Interviewer: The target is an SCP-2 sterol transfer family protein from Desulfoluna.

Target sequence: MNFFKRRLIEHRVKGAVGLINSRAMDLFLETLLSLMRFAFILDRDFRRNIEGFQGRYAFTSRDGRIAASALFDGSRMKVKNRAVDEADVTIVFKDGKALRRFLFSENPDIIKAILDNEISYTGNLNYLAKFAYMAKHLQLNFAS

Starting nanobody, numbered sequentially along its chain: EVQLVESGGGLVQAGGSLRLSCVASGINSSLKKMAWYRQPPGNERDWVATIYGREIYYADSVKGRFTVSRDNAKNTLYLQMNSLEPEDTATYYCWDVKNDIWGQGTLVTVSS

Designer: All structures and binding outcomes here are computed, not measured.

Interviewer: The first variant makes Y57A and Y58Q in the binder. Tyr57 rests against target Arg62, while Tyr58 has no steady contact. Is this a worse binder?

Designer: Yes, it is predicted to bind far worse, with no reliable pose. Alanine may be too small to cover the arginine, though either substitution could be responsible.

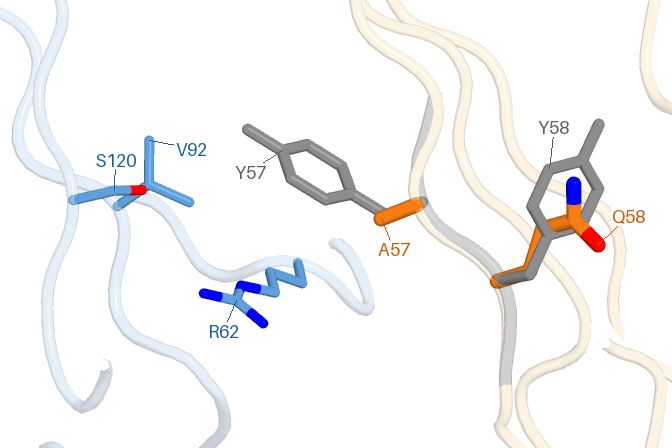
Y57A and Y58Q overlaid near target Arg62, Val92 and Ser120, with old side chains gray, new ones orange and target residues blue. Here and below, any dashes link polar atoms that lie close in one sampled model; only those that persist from model to model count as bonds in the text.

Interviewer: Back on the starting design, Lys33 hydrogen-bonds to target Thr60, Tyr57 meets target Arg62, and Asn99 has no stable partner. How well does it bind after K33T, Y57F and N99K?

Designer: Much less well, the prediction says, and no clear pose emerges. Threonine may lack lysine's reach, but the three effects cannot be separated.

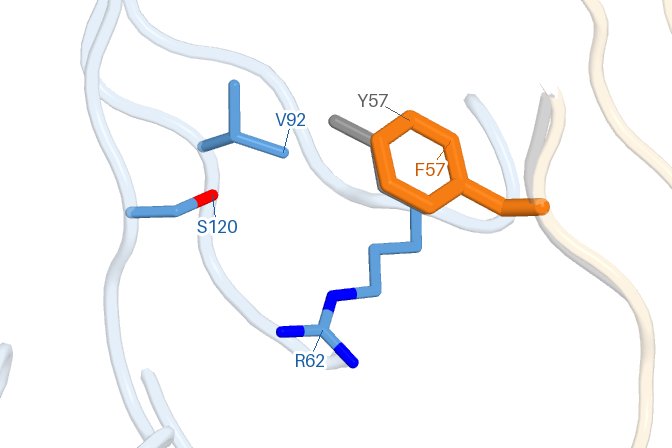
Y57F overlaid near target Arg62, Val92 and Ser120.

Interviewer: T50A and K98M replace Thr50, which hydrogen-bonds to the target's Arg62 backbone, and Lys98, which forms a salt bridge with target Asp85. Gain, loss or neutral?

Designer: A large predicted loss, with uncertain placement. Neither nonpolar replacement can keep the old bond, which may explain it.

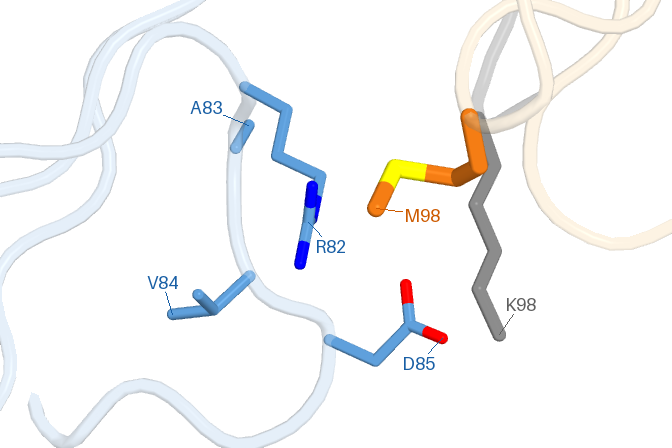
K98M overlaid near target Arg82 through Asp85.

Interviewer: K33N, Y52E and Y57S change the residues touching target Thr60, Thr90 and Arg62, respectively. Is binding worse?

Designer: Yes, far worse as modelled, without a dependable pose. Removing two rings and shortening the lysine plausibly leaves too little surface against the target.

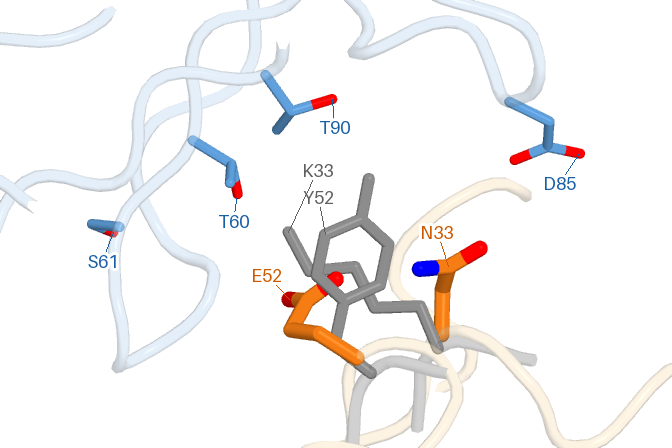
Y52E and K33N overlaid near target Thr60, Asp85 and Thr90.

Interviewer: Tyr52 touches target Thr90, Val97 sits on target Gly64, and Lys98 pairs with target Asp85. How is binding after Y52F, V97L and K98S?

Designer: It is predicted to improve, so all three carry forward in the current lead. Phe52 lies against target Thr60, Leu97 still covers target Gly64, and Ser98 has no steady contact. Binder Lys33 gains a hydrogen bond to the target's Ala83 backbone. The more hydrophobic side chains may fit better, though no single substitution earns the credit.

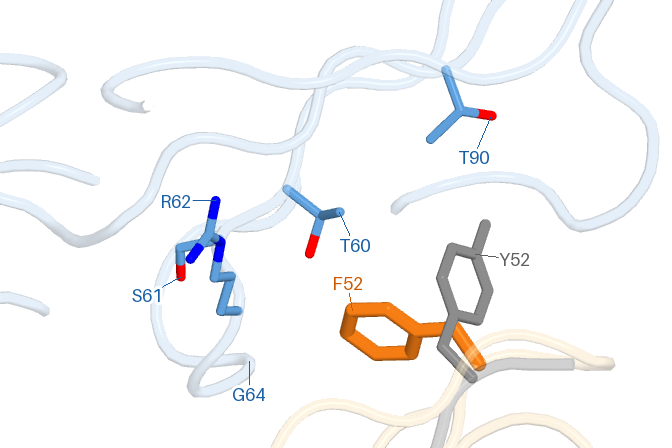
Y52F beside target Thr60, Arg62 and Thr90.

Interviewer: F52M and L97H alter those contacts with target Thr60 and Gly64. Gain, loss or neutral against the current lead?

Designer: A large computed loss, with no settled pose. Flexible methionine may replace a flat ring poorly, or histidine may be too polar for leucine's place.

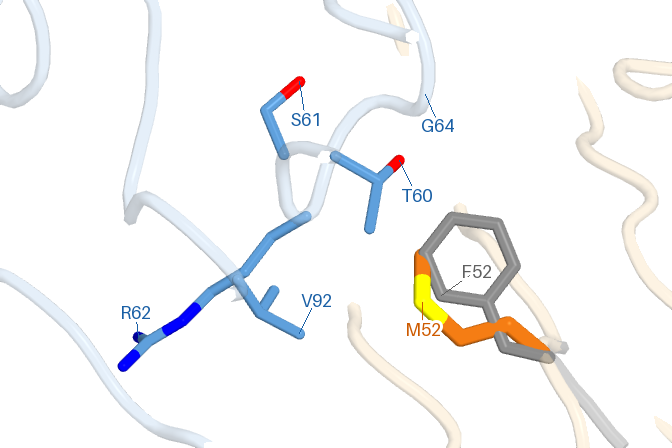
F52M beside target Thr60, Arg62 and Val92.

Interviewer: Take N28I, K33Y and Y57F. Asn28 has no steady contact, Lys33 bonds to the target's Ala83 backbone and pairs with its Asp85, and Tyr57 covers target Arg62 and Val92. Is this worse?

Designer: Yes, predicted binding falls sharply and the pose is unresolved. I suspect the lost positive charge beside the aspartate, but that change is not isolated.

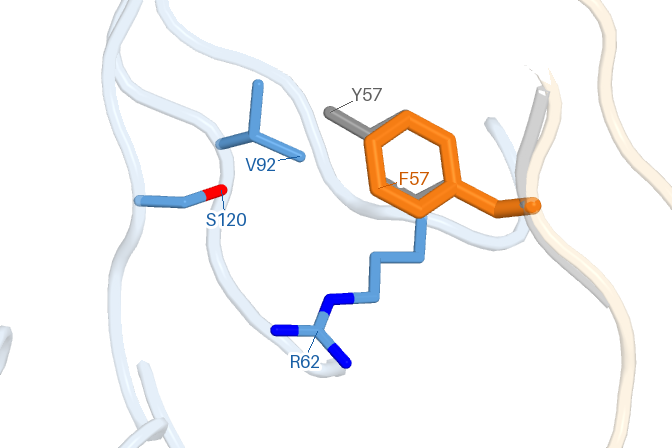
Y57F overlaid near target Arg62, Val92 and Ser120.

Interviewer: K33W, E55F and Y57A replace the same lysine and tyrosine, plus Glu55, which leans on target Thr122. How well does that bind?

Designer: Far less well than the current lead, by prediction, with no trustworthy pose. Tryptophan may crowd the target loop, while alanine removes the ring at binder position 57.

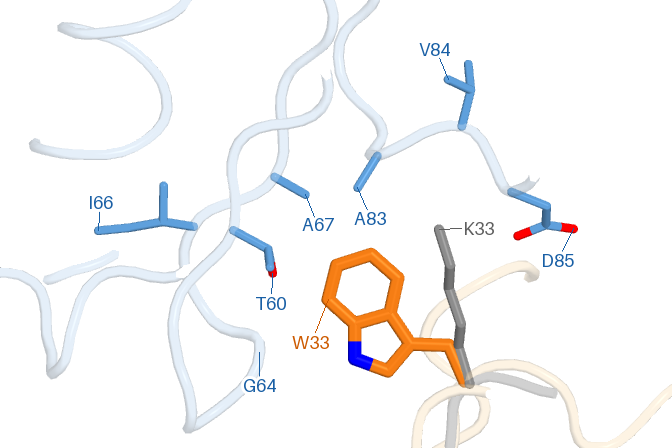
K33W overlaid near target Thr60, Ala83 and Asp85.

Interviewer: F52A and Y57R remove the ring on target Thr60 and the ring on target Arg62 and Val92. Which label fits?

Designer: A large predicted loss, without a credible placement. Alanine could leave a gap, and the new arginine could repel target Arg62.

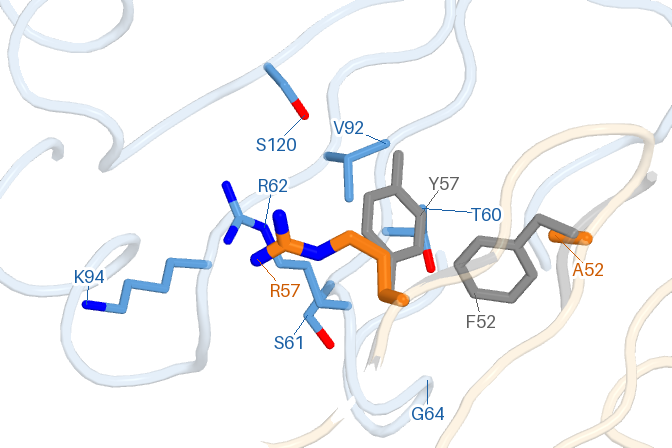
Y57R and F52A overlaid near target Thr60, Arg62 and Val92.

Interviewer: With E55Q and Y57F, the residue on target Thr122 loses its charge, and the ring on target Arg62 and Val92 loses its hydroxyl. Is binding worse?

Designer: No, it is predicted to be about the same, so the current lead stays. The pose shifts, but both positions keep their partners, and Gln55 adds a hydrogen bond to target Ser120. The binder's Arg45 backbone bonds to target Arg65 and its Phe52 reaches target Arg62, while its Lys33 loses the bond to target Ala83. The tyrosine hydroxyl appears dispensable here.

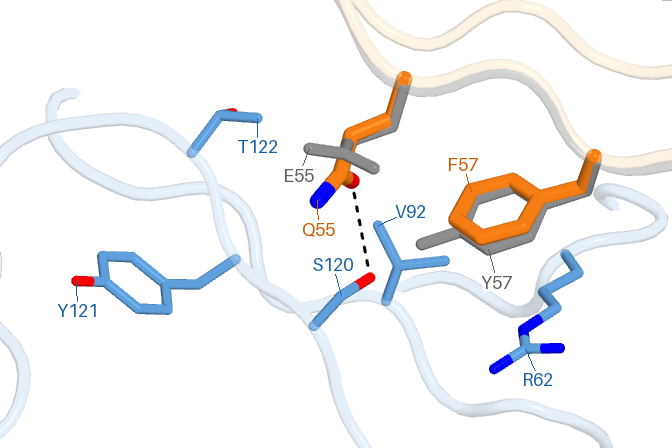
Y57F and E55Q near target Arg62, Ser120 and Thr122, with the old binder laid onto the new pose.

Interviewer: Thr50 bonds to the backbone of target Arg62, the residue Tyr57 also rests on. How is binding after T50N and Y57R?

Designer: It is expected to be much weaker, and no firm pose appears. Arginine again faces arginine, although asparagine might also disrupt the backbone bond.

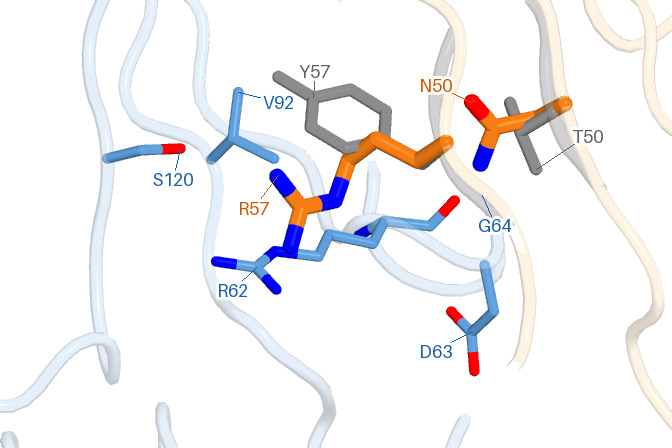
Y57R and T50N overlaid near target Arg62, Asp63 and Val92.

Interviewer: Consider K32S, K33R and E55Y. Lys32 grazes target Asp85, Lys33 holds target Ala83 and Asp85, and Glu55 touches target Thr122. Gain, loss or neutral?

Designer: A predicted loss. Arg33 keeps the salt bridge and bonds to the backbones of target Ala83 and Val84, while Ser32 and Tyr55 retain the old contacts. These contacts do not explain the decline.

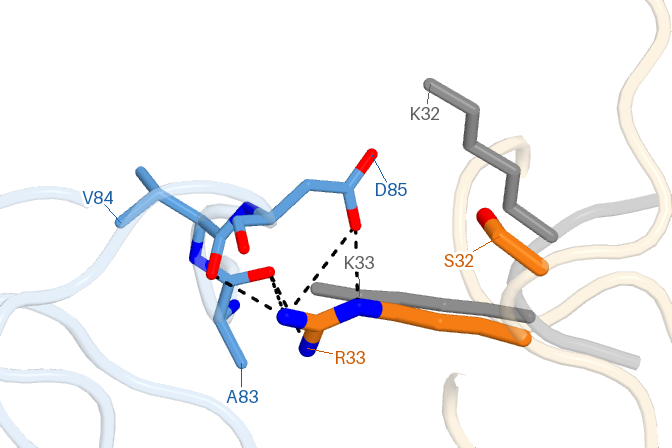
K33R and K32S beside target Ala83, Val84 and Asp85.

Interviewer: F52R, E55P and Y57L change the binder's CDR2 loop where it meets target Thr60, Thr122, Arg62 and Val92. Is this worse?

Designer: Yes, far worse in the prediction, with no convincing pose. Both rings disappear, and proline may distort the loop.

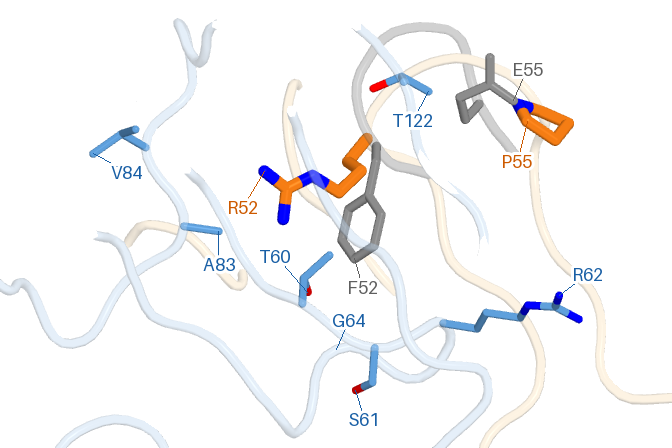
F52R and E55P overlaid near target Thr60, Arg62 and Thr122.

Interviewer: F52W enlarges the ring on target Thr60, and Y57N replaces the one on target Arg62 and Val92. How well does this bind?

Designer: Much less well as computed, and its placement is unclear. Tryptophan could be too bulky, or asparagine too small and polar.

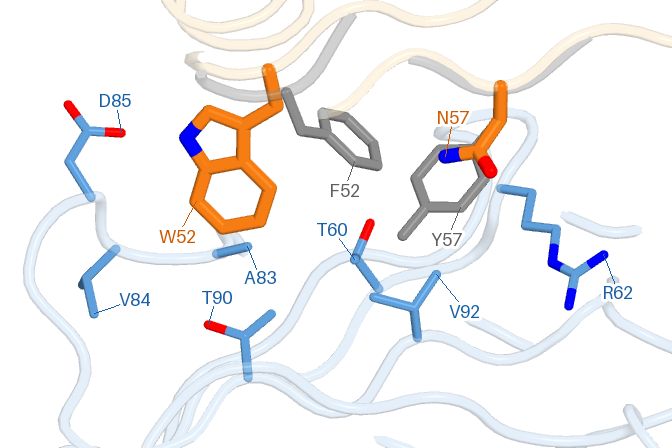
F52W and Y57N overlaid near target Thr60, Arg62 and Val92.

Interviewer: Lys32 brushes target Asp85, while Trp95 and Leu97 in the binder's CDR3 cover target Gly64. How would you label K32M, W95L and L97R?

Designer: A large modelled loss, with no reliable pose. Glycine leaves its backbone exposed, a surface that may suit a broad ring and a nonpolar neighbor better than these replacements.

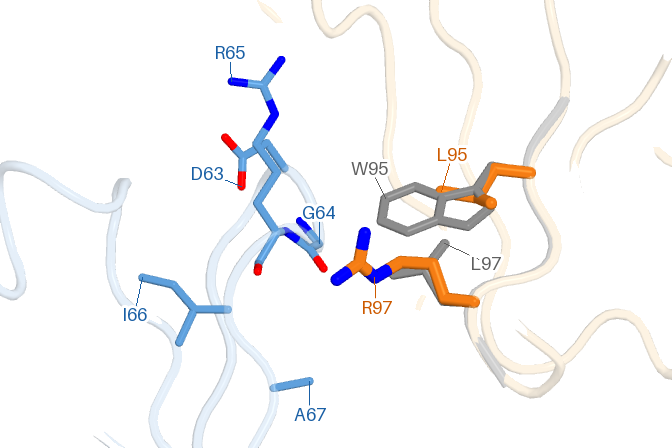
L97R and W95L overlaid near target Asp63, Gly64 and Arg65.

Interviewer: T50S trims a methyl from the residue bonded to the target's Arg62 backbone, and Y57F trims a hydroxyl from the ring on target Arg62 and Val92. Is binding worse?

Designer: No, it is predicted to be far better, and this becomes the current lead. Ser50 keeps the backbone bond, and Phe57 extends its packing to target Ser120. Binder Ser30 gains a hydrogen bond to target Asp85, and binder Lys32 a salt bridge with target Glu86.

Binder Lys33 now rests against target Ala83, giving up its hydrogen bond there and its salt bridge with target Asp85, and binder Glu55 eases off target Thr122. Since Y57F was neutral alongside E55Q, the smaller serine may let the binder settle more favorably, perhaps only together with phenylalanine.

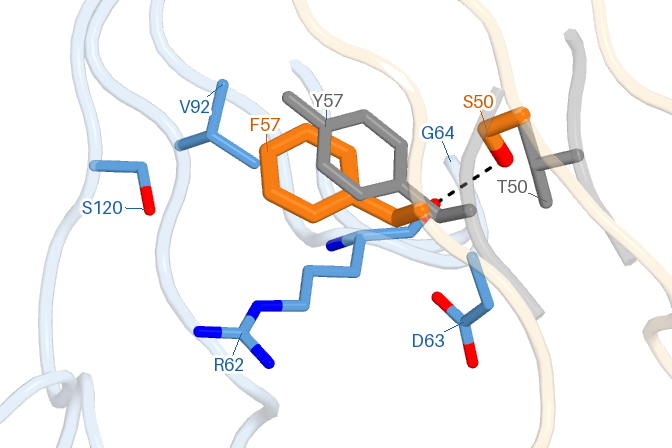
Y57F and T50S beside target Arg62, Val92 and Ser120.

Interviewer: In this lead, Asn28 skims target Asp85, and Glu55 skims target Tyr121 and Thr122. Ser98 now hydrogen-bonds to the target's Ala83 and Asp85 backbones and Asp85 side chain. How is binding after N28V, E55D and S98K?

Designer: Far weaker, by prediction. Val28 has no steady contact, and Asp55 only grazes target Thr122. Binder Lys98 and Lys33 both form salt bridges with target Asp85, but the serine's hydrogen bonds vanish, as do the contacts that binder Ser30, Lys32 and Lys33 had just gained. The long lysine may disrupt that polar network, though the other substitutions could contribute.

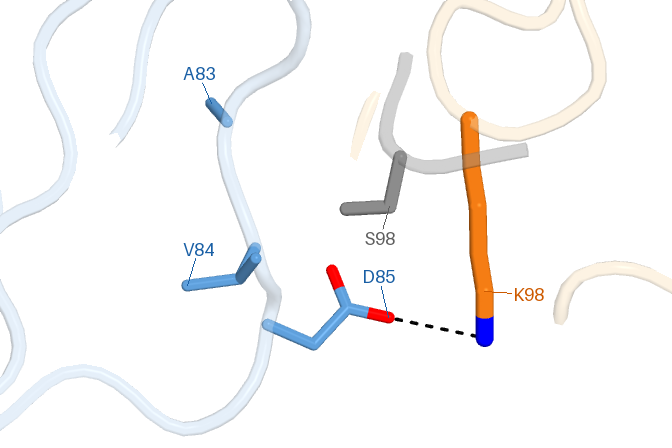
S98K beside target Ala83, Val84 and Asp85.

Interviewer: F57N and L97P replace the ring on target Arg62, Val92 and Ser120 and the leucine on target Gly64. Gain, loss or neutral?

Designer: A large predicted loss, with no clear pose. Asparagine probably sacrifices packing, and proline may bend CDR3.

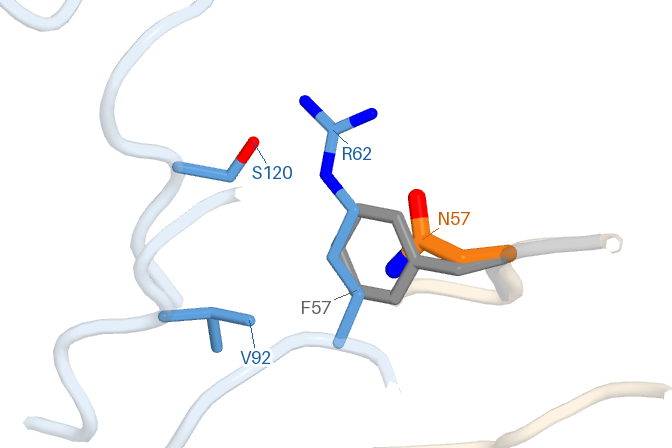
F57N overlaid near target Arg62, Val92 and Ser120.

Interviewer: Which design is best overall?

Designer: The one carrying T50S, Y52F, Y57F, V97L and K98S. It is predicted to bind far better than the start, with moderate confidence in its interface.

Final sequence: EVQLVESGGGLVQAGGSLRLSCVASGINSSLKKMAWYRQPPGNERDWVASIFGREIFYADSVKGRFTVSRDNAKNTLYLQMNSLEPEDTATYYCWDLSNDIWGQGTLVTVSS

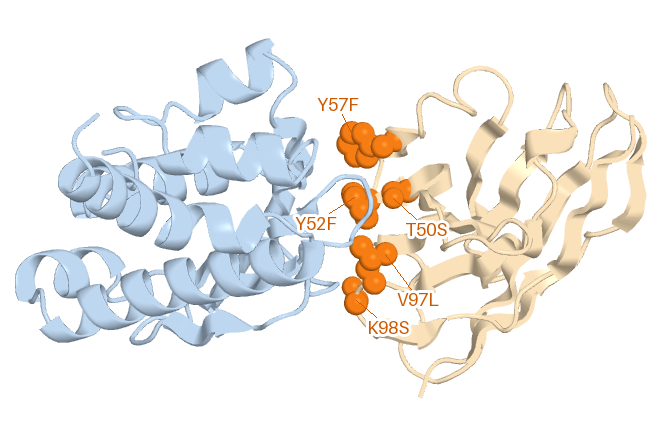
The final complex, target pale blue and binder pale orange, with side chains that differ from the start as orange spheres.

Interviewer: What does this target want from a binder?

Designer: The predictions favor enclosing the target loop from Arg62 to Gly64. Binder Phe52 and Phe57 supply rings against target Arg62 and Val92, and a small hydroxyl side chain at binder position 50 bonds to the loop's backbone. Framework Tyr37 and Trp47 hold target Asp63, while the binder's hydrophobic Trp95 and Leu97 cover target Gly64.

Along the target loop from Arg82 to Glu86, they favor polar binder residues: serines at 30 and 98 and lysines at 32 and 33. They disfavor variants that remove the ring at binder position 52 or 57, replace Lys33, or put histidine, arginine or proline at 97, and added salt bridges do not guarantee a predicted gain. Because every variant combines substitutions, these preferences remain inferences.